User: The target is an anti-sigma regulatory factor from Paenibacillus: MEMMHIGIQSDVIHARERGREIARSVGFNLVDQTIIAYTISELALKLISFAEKGHMTIRQLCYSKGEQASGVEVRLFDHFRGPSRIQQQWLDKFAADLELTHDQLRGTMITFRKWIHSEVRYSTPNCAAGEE
The starting design is a 64-residue minibinder: SEPIRQLKKAIPATKKLRKDKIAHLKANGEDTPENLKAVATLMGDLLQPKVAQVTPQLAAEAAQ

Folding the sequences together gives this model.
């Protein structure tokens, strides 16, 4: 699992490039690498626009414990206390399955997952995302 | 040839993302010149490292 602080435009550039590199290392094709990088960029920009700062985590997913990674999970966390500033309608513009969770004490979390093999789903990912 | 084949698929996929983003900006009244320029910069950045490694001709096409 890799964590990145998000607060300024250069953080967005870094985050999308890291997401692209991780997606490439997992084995995503170039189209999916581009989609993952685009999604990270849009989510990080949204976080800056409403929350000023937060963080992002990226981890690798696998279908079974001990197998090679075949997916990625991206989570964005704002650090804003109070009512949610991200509306579900904005999230709907992404074709990907985005999950939004909001807690007035902990802020908003957005989760994005993408699998190379979309047929198998687990309720809890088994792979530990590590350093490259 | 596999990198070129994947890049030929990624260019139209990126153009679709651009089109959808511009449509979203317009629907929300946010299609300002600054935002449209930012979209163009993002799309170039999404492809530029891969296109530049393949051919100069494809790099020029992707920059449009």
């Amino acid at each position: 699992m890799e964590m990145m602080h998000i607060g300024i435009q250069s953080d967005v550039i870094h985050a999308r490039e890291r997401g692209r590199e991780i997606a490439r290392s997992v084995g995503f094709n170039l189209v999916d690498q581009t989609i993952i990088a685009y999604t990270i960029s849009e989510l990080a920009l949204k976080l800056i626009s409403f929350a000023e700062k937060g963080h992002m985590t990226i981890r690798q997913l696998c279908y079974s414990k001990g197998e090679q990674a075949s997916g990625v999970e991206v989570r964005l966390f704002d650090h804003f206390r109070g009512p949610s500033r991200i509306q579900q309608q904005w999230l709907d513009k992404f074709a990907a399955d985005l999950e939004l969770t909001h807690d007035q004490l902990r802020g908003t979390m957005i989760t994005f997952r993408k699998w190379i093999h979309s047929e198998v789903r687990y309720s809890t990912p088994n792979c530990a995302a590590g350093e490259e | 040839s596999e990198p070129i084949r994947q890049l030929k698929k990624a260019i139209p996929a990126t153009k679709k993302l651009r089109k959808d983003k511009i449509a979203h900006l317009k629907a929300n009244g946010e299609d300002t010149p600054e935002n449209l320029k930012a979209v163009a910069t993002l799309m170039g950045d999404l492809l530029q490292p891969k296109v530049a490694q393949v051919t100069p001709q494809l790099a020029a096409e992707a920059a449009q």
Where do they meet?

Reply: Two binder helices lie against a mostly helical site. The target offers packing surfaces at Leu30, Val31, Thr34, Ala37 and Tyr38, along with charges at Arg16, Arg20, Arg24, Glu42 and Lys93. All structures and binding outcomes here are computed, not measured. Each candidate is compared with the parent sequence, the best design up to that point.

User: What does T14N+L17W do?

Reply: In binder helix 1, Thr14 grazes target Thr34 and Leu17 rests against target Tyr38. The candidate scores below the parent sequence and has no reliable pose. Tryptophan may be too bulky beside Tyr38, but either mutation could be responsible.

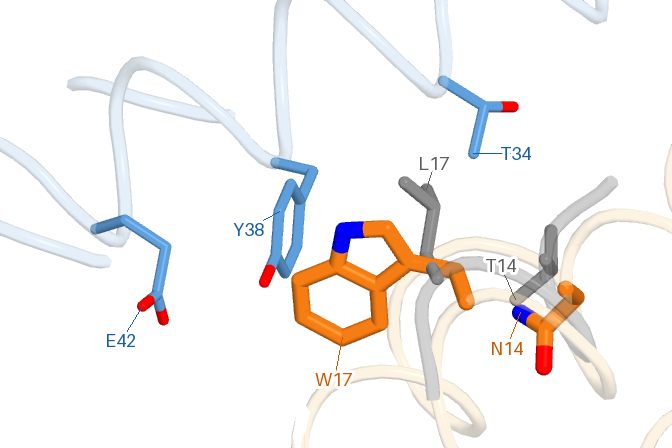
T14N+L17W is overlaid on the parent pose, with old side chains gray, new ones orange, and target Thr34, Tyr38 and Glu42 blue. Throughout, dashed lines are the polar contacts of just the one model drawn; a bond that most other predictions lack is treated as absent in the text.

User: And L46R+L47K?

Reply: In helix 2, binder Leu46 sits against target Thr34, Ala37 and Tyr38, and its backbone hydrogen-bonds to target Arg20. Binder Leu47 makes no lasting contact. Predicted affinity falls, and no dependable pose emerges. A positive charge may suit the largely nonpolar patch poorly, though the two mutations cannot be separated.

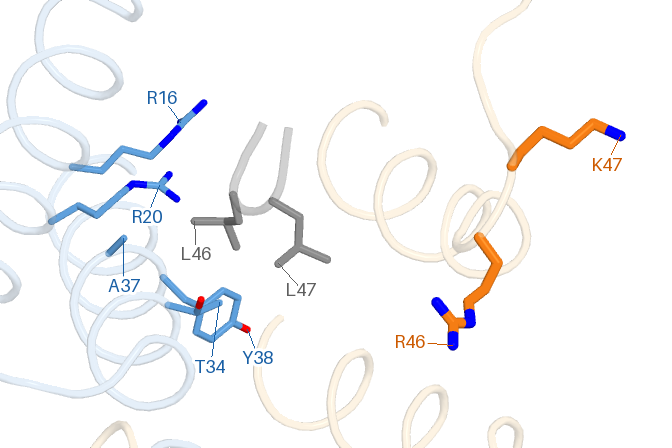
L46R+L47K is placed on the parent pose near target Arg20, Thr34, Ala37 and Tyr38.

User: What about L47I alone?

Reply: Binder Leu47 has no regular partner on the target, and predicted affinity is about unchanged. Isoleucine finds no partner either, which probably explains the tolerance, although binder Lys50 gains a hydrogen bond to target Thr34. The parent sequence stays.

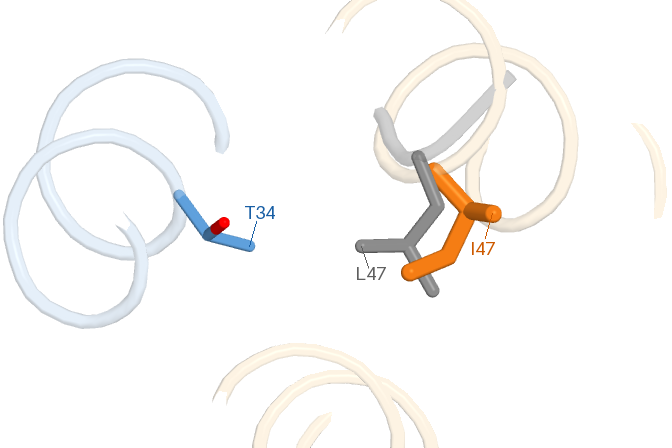
L47I is shown with target Thr34.

User: How does Q6H+L46F fare?

Reply: Binder Gln6, in helix 1, touches target Asn29 and Leu30 and hydrogen-bonds to the Leu30 backbone, while binder Leu46 covers the patch around target Ala37. This candidate is expected to be a weaker binder. Its placement is uncertain, and either a crowding phenyl ring or a lost hydrogen bond could contribute.

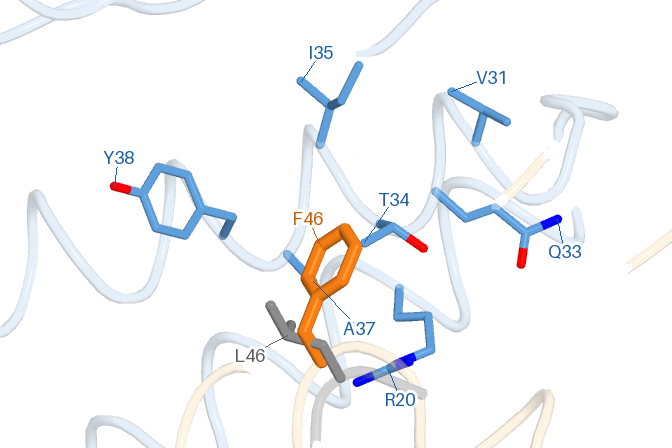
L46F is overlaid on the parent pose beside target Thr34, Ala37 and Tyr38.

User: What happens with L42Y?

Reply: Binder Leu42, in helix 2, lies against target Arg16 and Tyr38. The mutation is predicted to destabilize the complex. No trustworthy pose results, so it is only an inference that tyrosine's larger, rigid ring fits badly there.

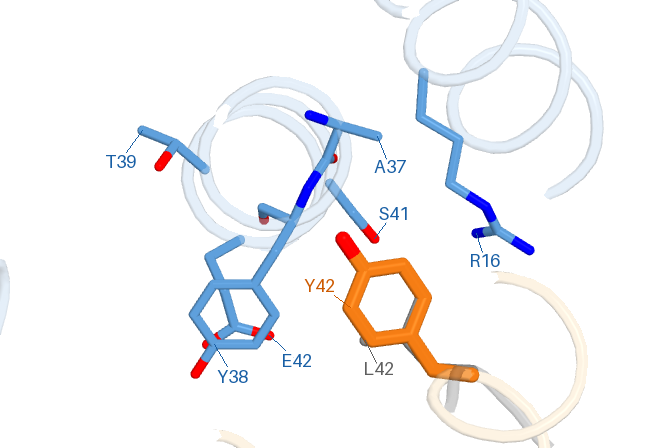
L42Y is set on the parent pose near target Arg16, Tyr38, Ser41 and Glu42.

User: And Q6I+L42F?

Reply: Binder Gln6 meets target Asn29 and Leu30, and binder Leu42 meets target Arg16 and Tyr38. The pair scores below the parent sequence, with no clear binding geometry. That is consistent with aromatic rings fitting poorly at binder position 42, but isoleucine also removes glutamine's hydrogen-bonding amide.

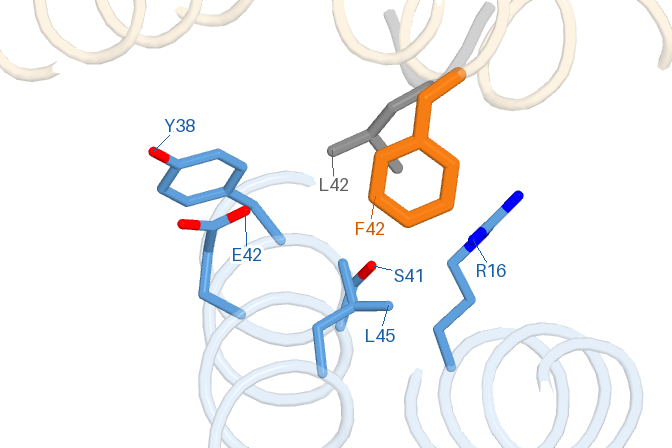
L42F is overlaid on the parent pose with target Arg16, Tyr38 and Glu42.

User: What does A10L change?

Reply: Binder Ala10, in helix 1, touches target Leu30. The candidate scores level with the parent sequence and is not kept. Leucine reaches target Val31 and Thr34 instead, perhaps exchanging one contact for others of similar worth.

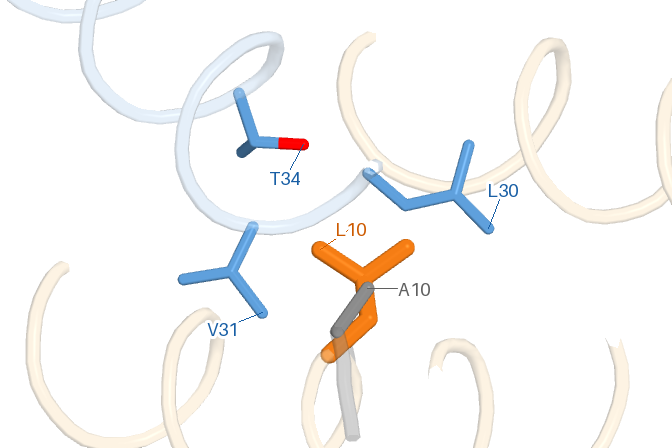
A10L appears with target Leu30, Val31 and Thr34.

User: How about L46N?

Reply: Binder Leu46 nestles against target Thr34, Ala37 and Tyr38. With asparagine, predicted affinity falls and the pose is unresolved. A polar amide probably cannot replace leucine's hydrophobic packing, and it is costly to remove from water.

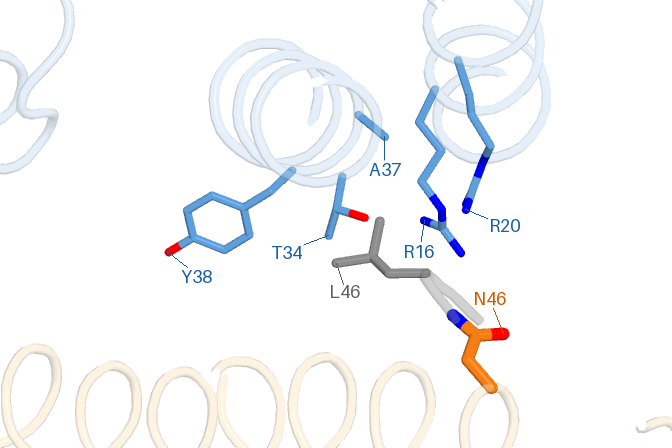
L46N is placed on the parent pose beside target Thr34, Ala37 and Tyr38.

User: And L46M?

Reply: This replaces the same leucine on the same target patch, and the candidate is expected to be a weaker binder. There is no reliable pose to inspect. Since methionine is also hydrophobic, the patch may need leucine's compact, branched shape as well as its nonpolar character.

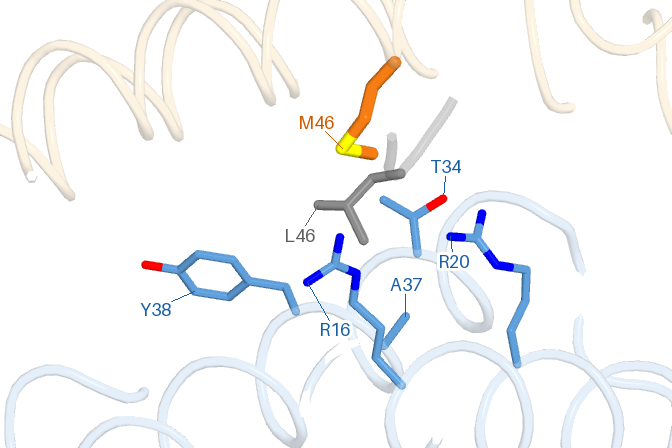
L46M is overlaid on the parent pose near target Thr34, Ala37 and Tyr38.

User: What comes of K21R+L42R?

Reply: Binder Lys21, in helix 1, forms a salt bridge with target Glu42 and lies near the like charge of target Lys93. Binder Leu42 contacts target Arg16 and Tyr38. Together the mutations are predicted to destabilize the complex, leaving no convincing pose. Repulsion between binder Arg42 and target Arg16 is plausible, but K21R may also matter.

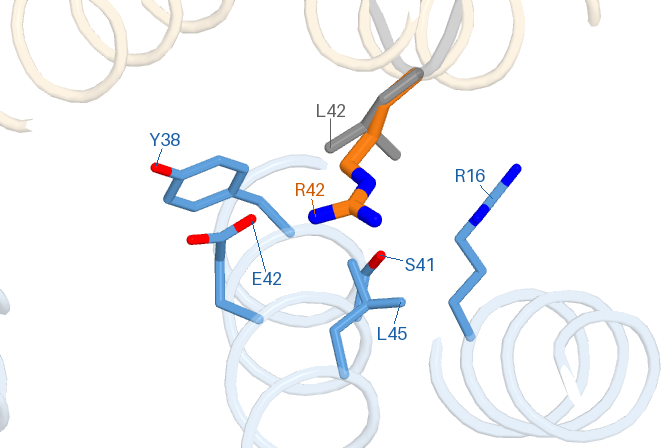
L42R is set on the parent pose with target Arg16, Tyr38 and Glu42.

User: What about K50A?

Reply: Binder Lys50, in helix 2, leans on target Leu30 with its charge close to target Arg24. The modelled interface improves, and this candidate becomes the parent sequence. Alanine keeps the Leu30 contact, and binder Gln53 now touches Leu30 and hydrogen-bonds to target Gln33. Binder Ala13 and Leu46 lose contact with target Val31 and Thr34, respectively. Relief of charge repulsion probably outweighs those losses.

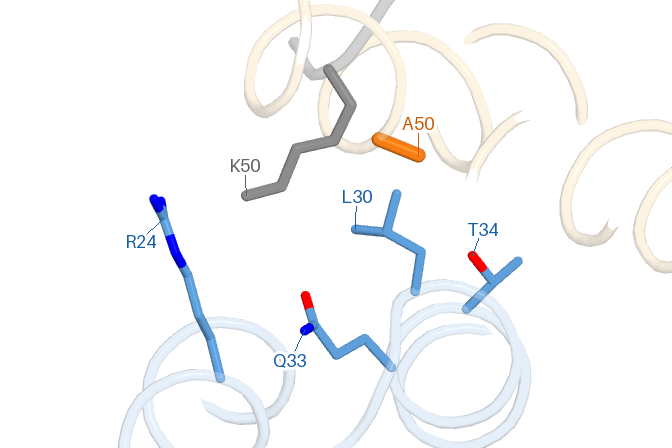
K50A is shown with target Arg24, Leu30, Gln33 and Thr34.

User: How does M43I compare?

Reply: Binder Met43, in helix 2, rests on target Tyr38. The modelled interface deteriorates. Isoleucine makes no consistent contact, suggesting that the shorter, branched side chain lacks the reach to meet that ring.

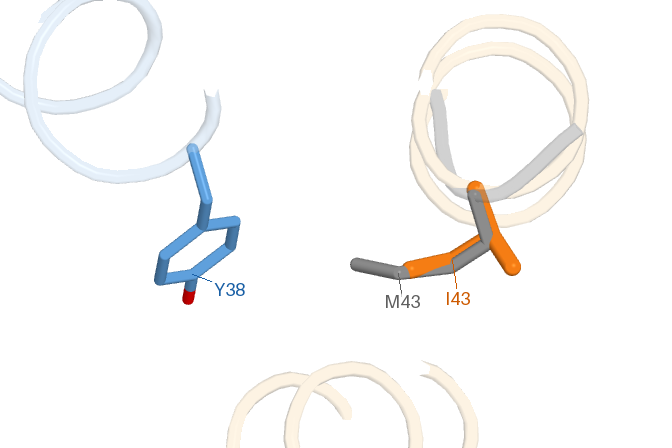
M43I appears with target Tyr38.

User: What does A10L do in this parent sequence?

Reply: Here binder Ala10 only brushes target Leu30 and Val31. Predicted affinity rises, and the mutation is carried forward. Leucine contacts both residues and target Thr34, apparently filling space that alanine leaves open in the K50A background. Meanwhile, binder Gln6 loses target Asn29, and binder Leu42 and Asp45 lose target Arg16.

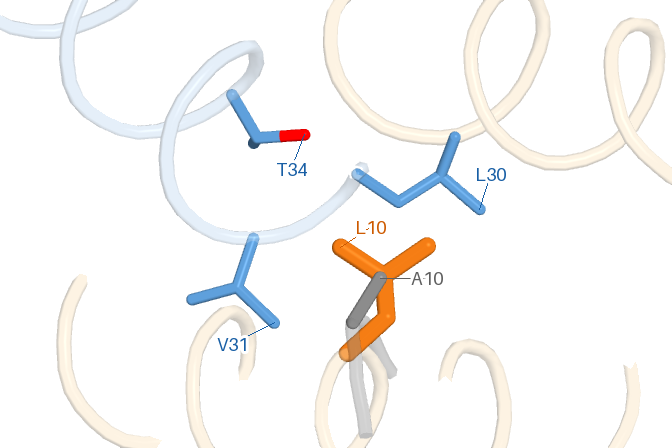
A10L is drawn beside target Leu30, Val31 and Thr34.

User: And Q53R?

Reply: Binder Gln53, in helix 2, lies against target Arg24 and Leu30 and hydrogen-bonds to target Gln33. The candidate scores below the parent sequence. Arginine gives up those contacts and brings a positive charge near Arg24. Both effects probably hurt, even though binder Leu46 regains target Thr34.

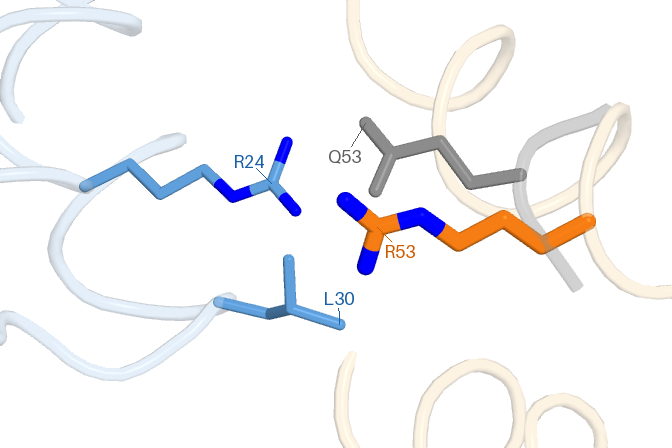
Q53R is shown near target Arg24 and Leu30, with the old binder laid onto the new pose.

User: What happens with H24E+P56E?

Reply: Binder His24, in helix 1, skims target Trp90 and Lys93, while binder Pro56, in helix 2, has no stable contact. This candidate is expected to be a stronger binder and becomes the parent sequence. Binder Glu24 hydrogen-bonds to Trp90 and forms a salt bridge with Lys93, despite lying near target Glu42. Binder Glu56 pairs with target Arg24. Binder Leu42 and Asp45 recover target Arg16, while binder Leu10 loses target Leu30. Complementary charge is the likely reason, though neither mutation can be credited alone.

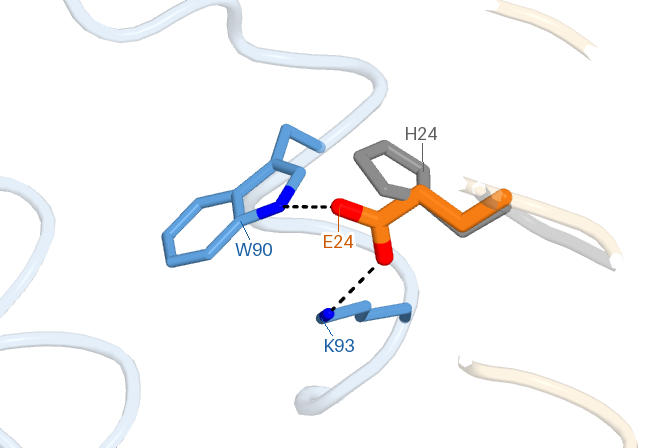
H24E appears with target Trp90 and Lys93.

User: What about reverting with L10A?

Reply: Binder Leu10 now touches target Val31 and Thr34. Predicted affinity holds about steady, so the parent sequence keeps leucine. Alanine contacts target Leu30 instead, and binder Gln53 loses a hydrogen bond to target Arg24. Leucine's advantage seems to depend on the surrounding sequence.

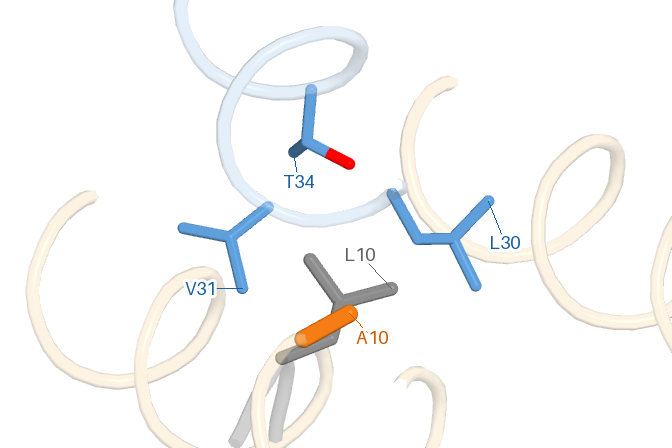
L10A is shown with target Leu30, Val31 and Thr34.

User: How does L42E fare?

Reply: Binder Leu42 sits against target Arg16 and Tyr38. With glutamate, the modelled interface deteriorates. Both contacts disappear, and the new charge lies near the target's own Glu42. Binder Asp45 loses its salt bridge to Arg16, although binder Leu10 regains target Leu30. Lost packing and repulsion are the likely causes.

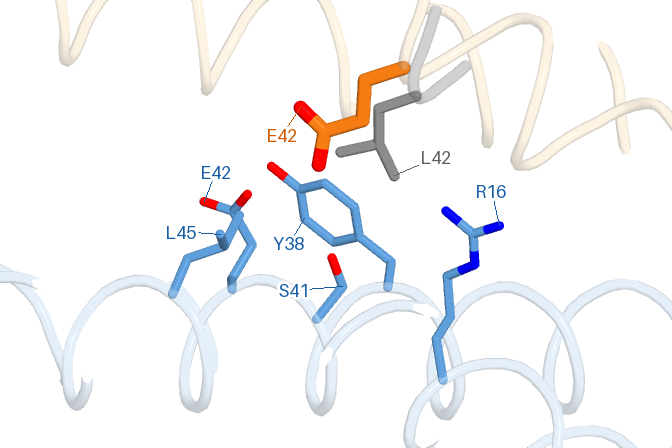
L42E is drawn with target Arg16, Tyr38 and Glu42.

User: And Q6E+A62E?

Reply: Binder Gln6 touches target Asn29 and Leu30, while binder Ala62, in helix 2, has no persistent contact. The candidate scores about the same as the parent sequence, which stays. Binder Glu6 keeps both contacts and hydrogen-bonds to the Leu30 backbone, binder Glu62 finds no partner, and binder Glu24 settles against target Lys93. The added contacts bring no evident benefit.

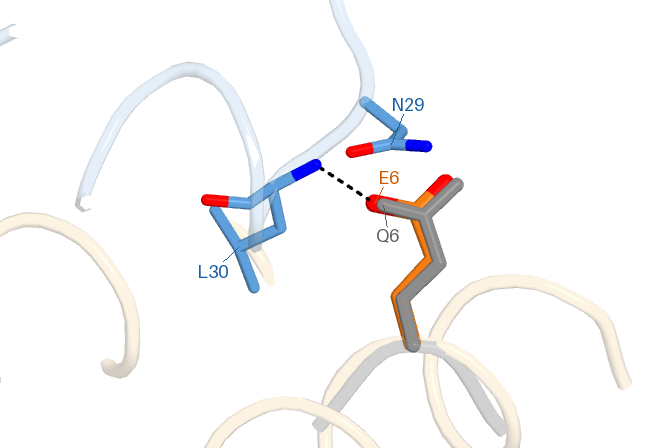
Q6E appears beside target Asn29 and Leu30.

User: Which design is best overall?

Reply: The one carrying A10L+H24E+K50A+P56E: SEPIRQLKKLIPATKKLRKDKIAELKANGEDTPENLKAVATLMGDLLQPAVAQVTEQLAAEAAQ
It scores far above the starting design, and its interface is modelled with confidence.

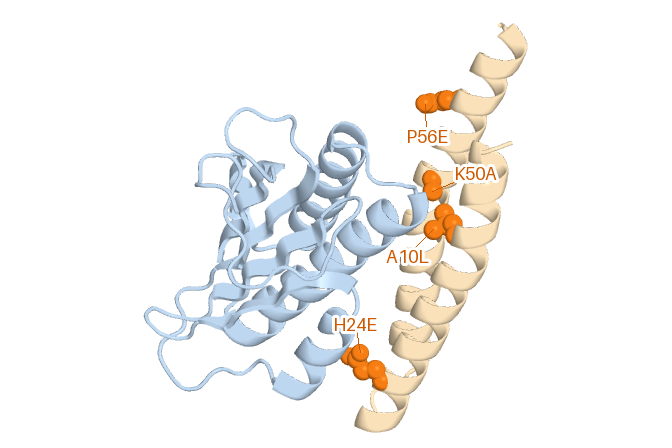
The whole final complex shows the target in pale blue, the binder in pale orange, and side chains that differ from the start as orange spheres.

User: What does this target want from a binder?

Reply: The predictions favor a closely fitted hydrophobic core, with binder Leu17, Leu42, Met43 and Leu46 around target Tyr38, and Leu46 also covering target Thr34 and Ala37. Binder Leu10 extends the packing to target Val31, though it helps in only one of the backgrounds compared.

Around that core, they favor polar partners: binder Lys21 for target Glu42, binder Asp45 for target Arg16, and neutral binder Gln53 for target Arg24 and Gln33. Binder Glu24 and Glu56, assessed only together, complement target Lys93 and Arg24, and a small, uncharged alanine suits binder position 50.

On the binder, the predictions argue against positive charge at positions 50 and 53, aromatic or charged side chains at 42, the shorter isoleucine at 43, and replacing Leu46, even with methionine.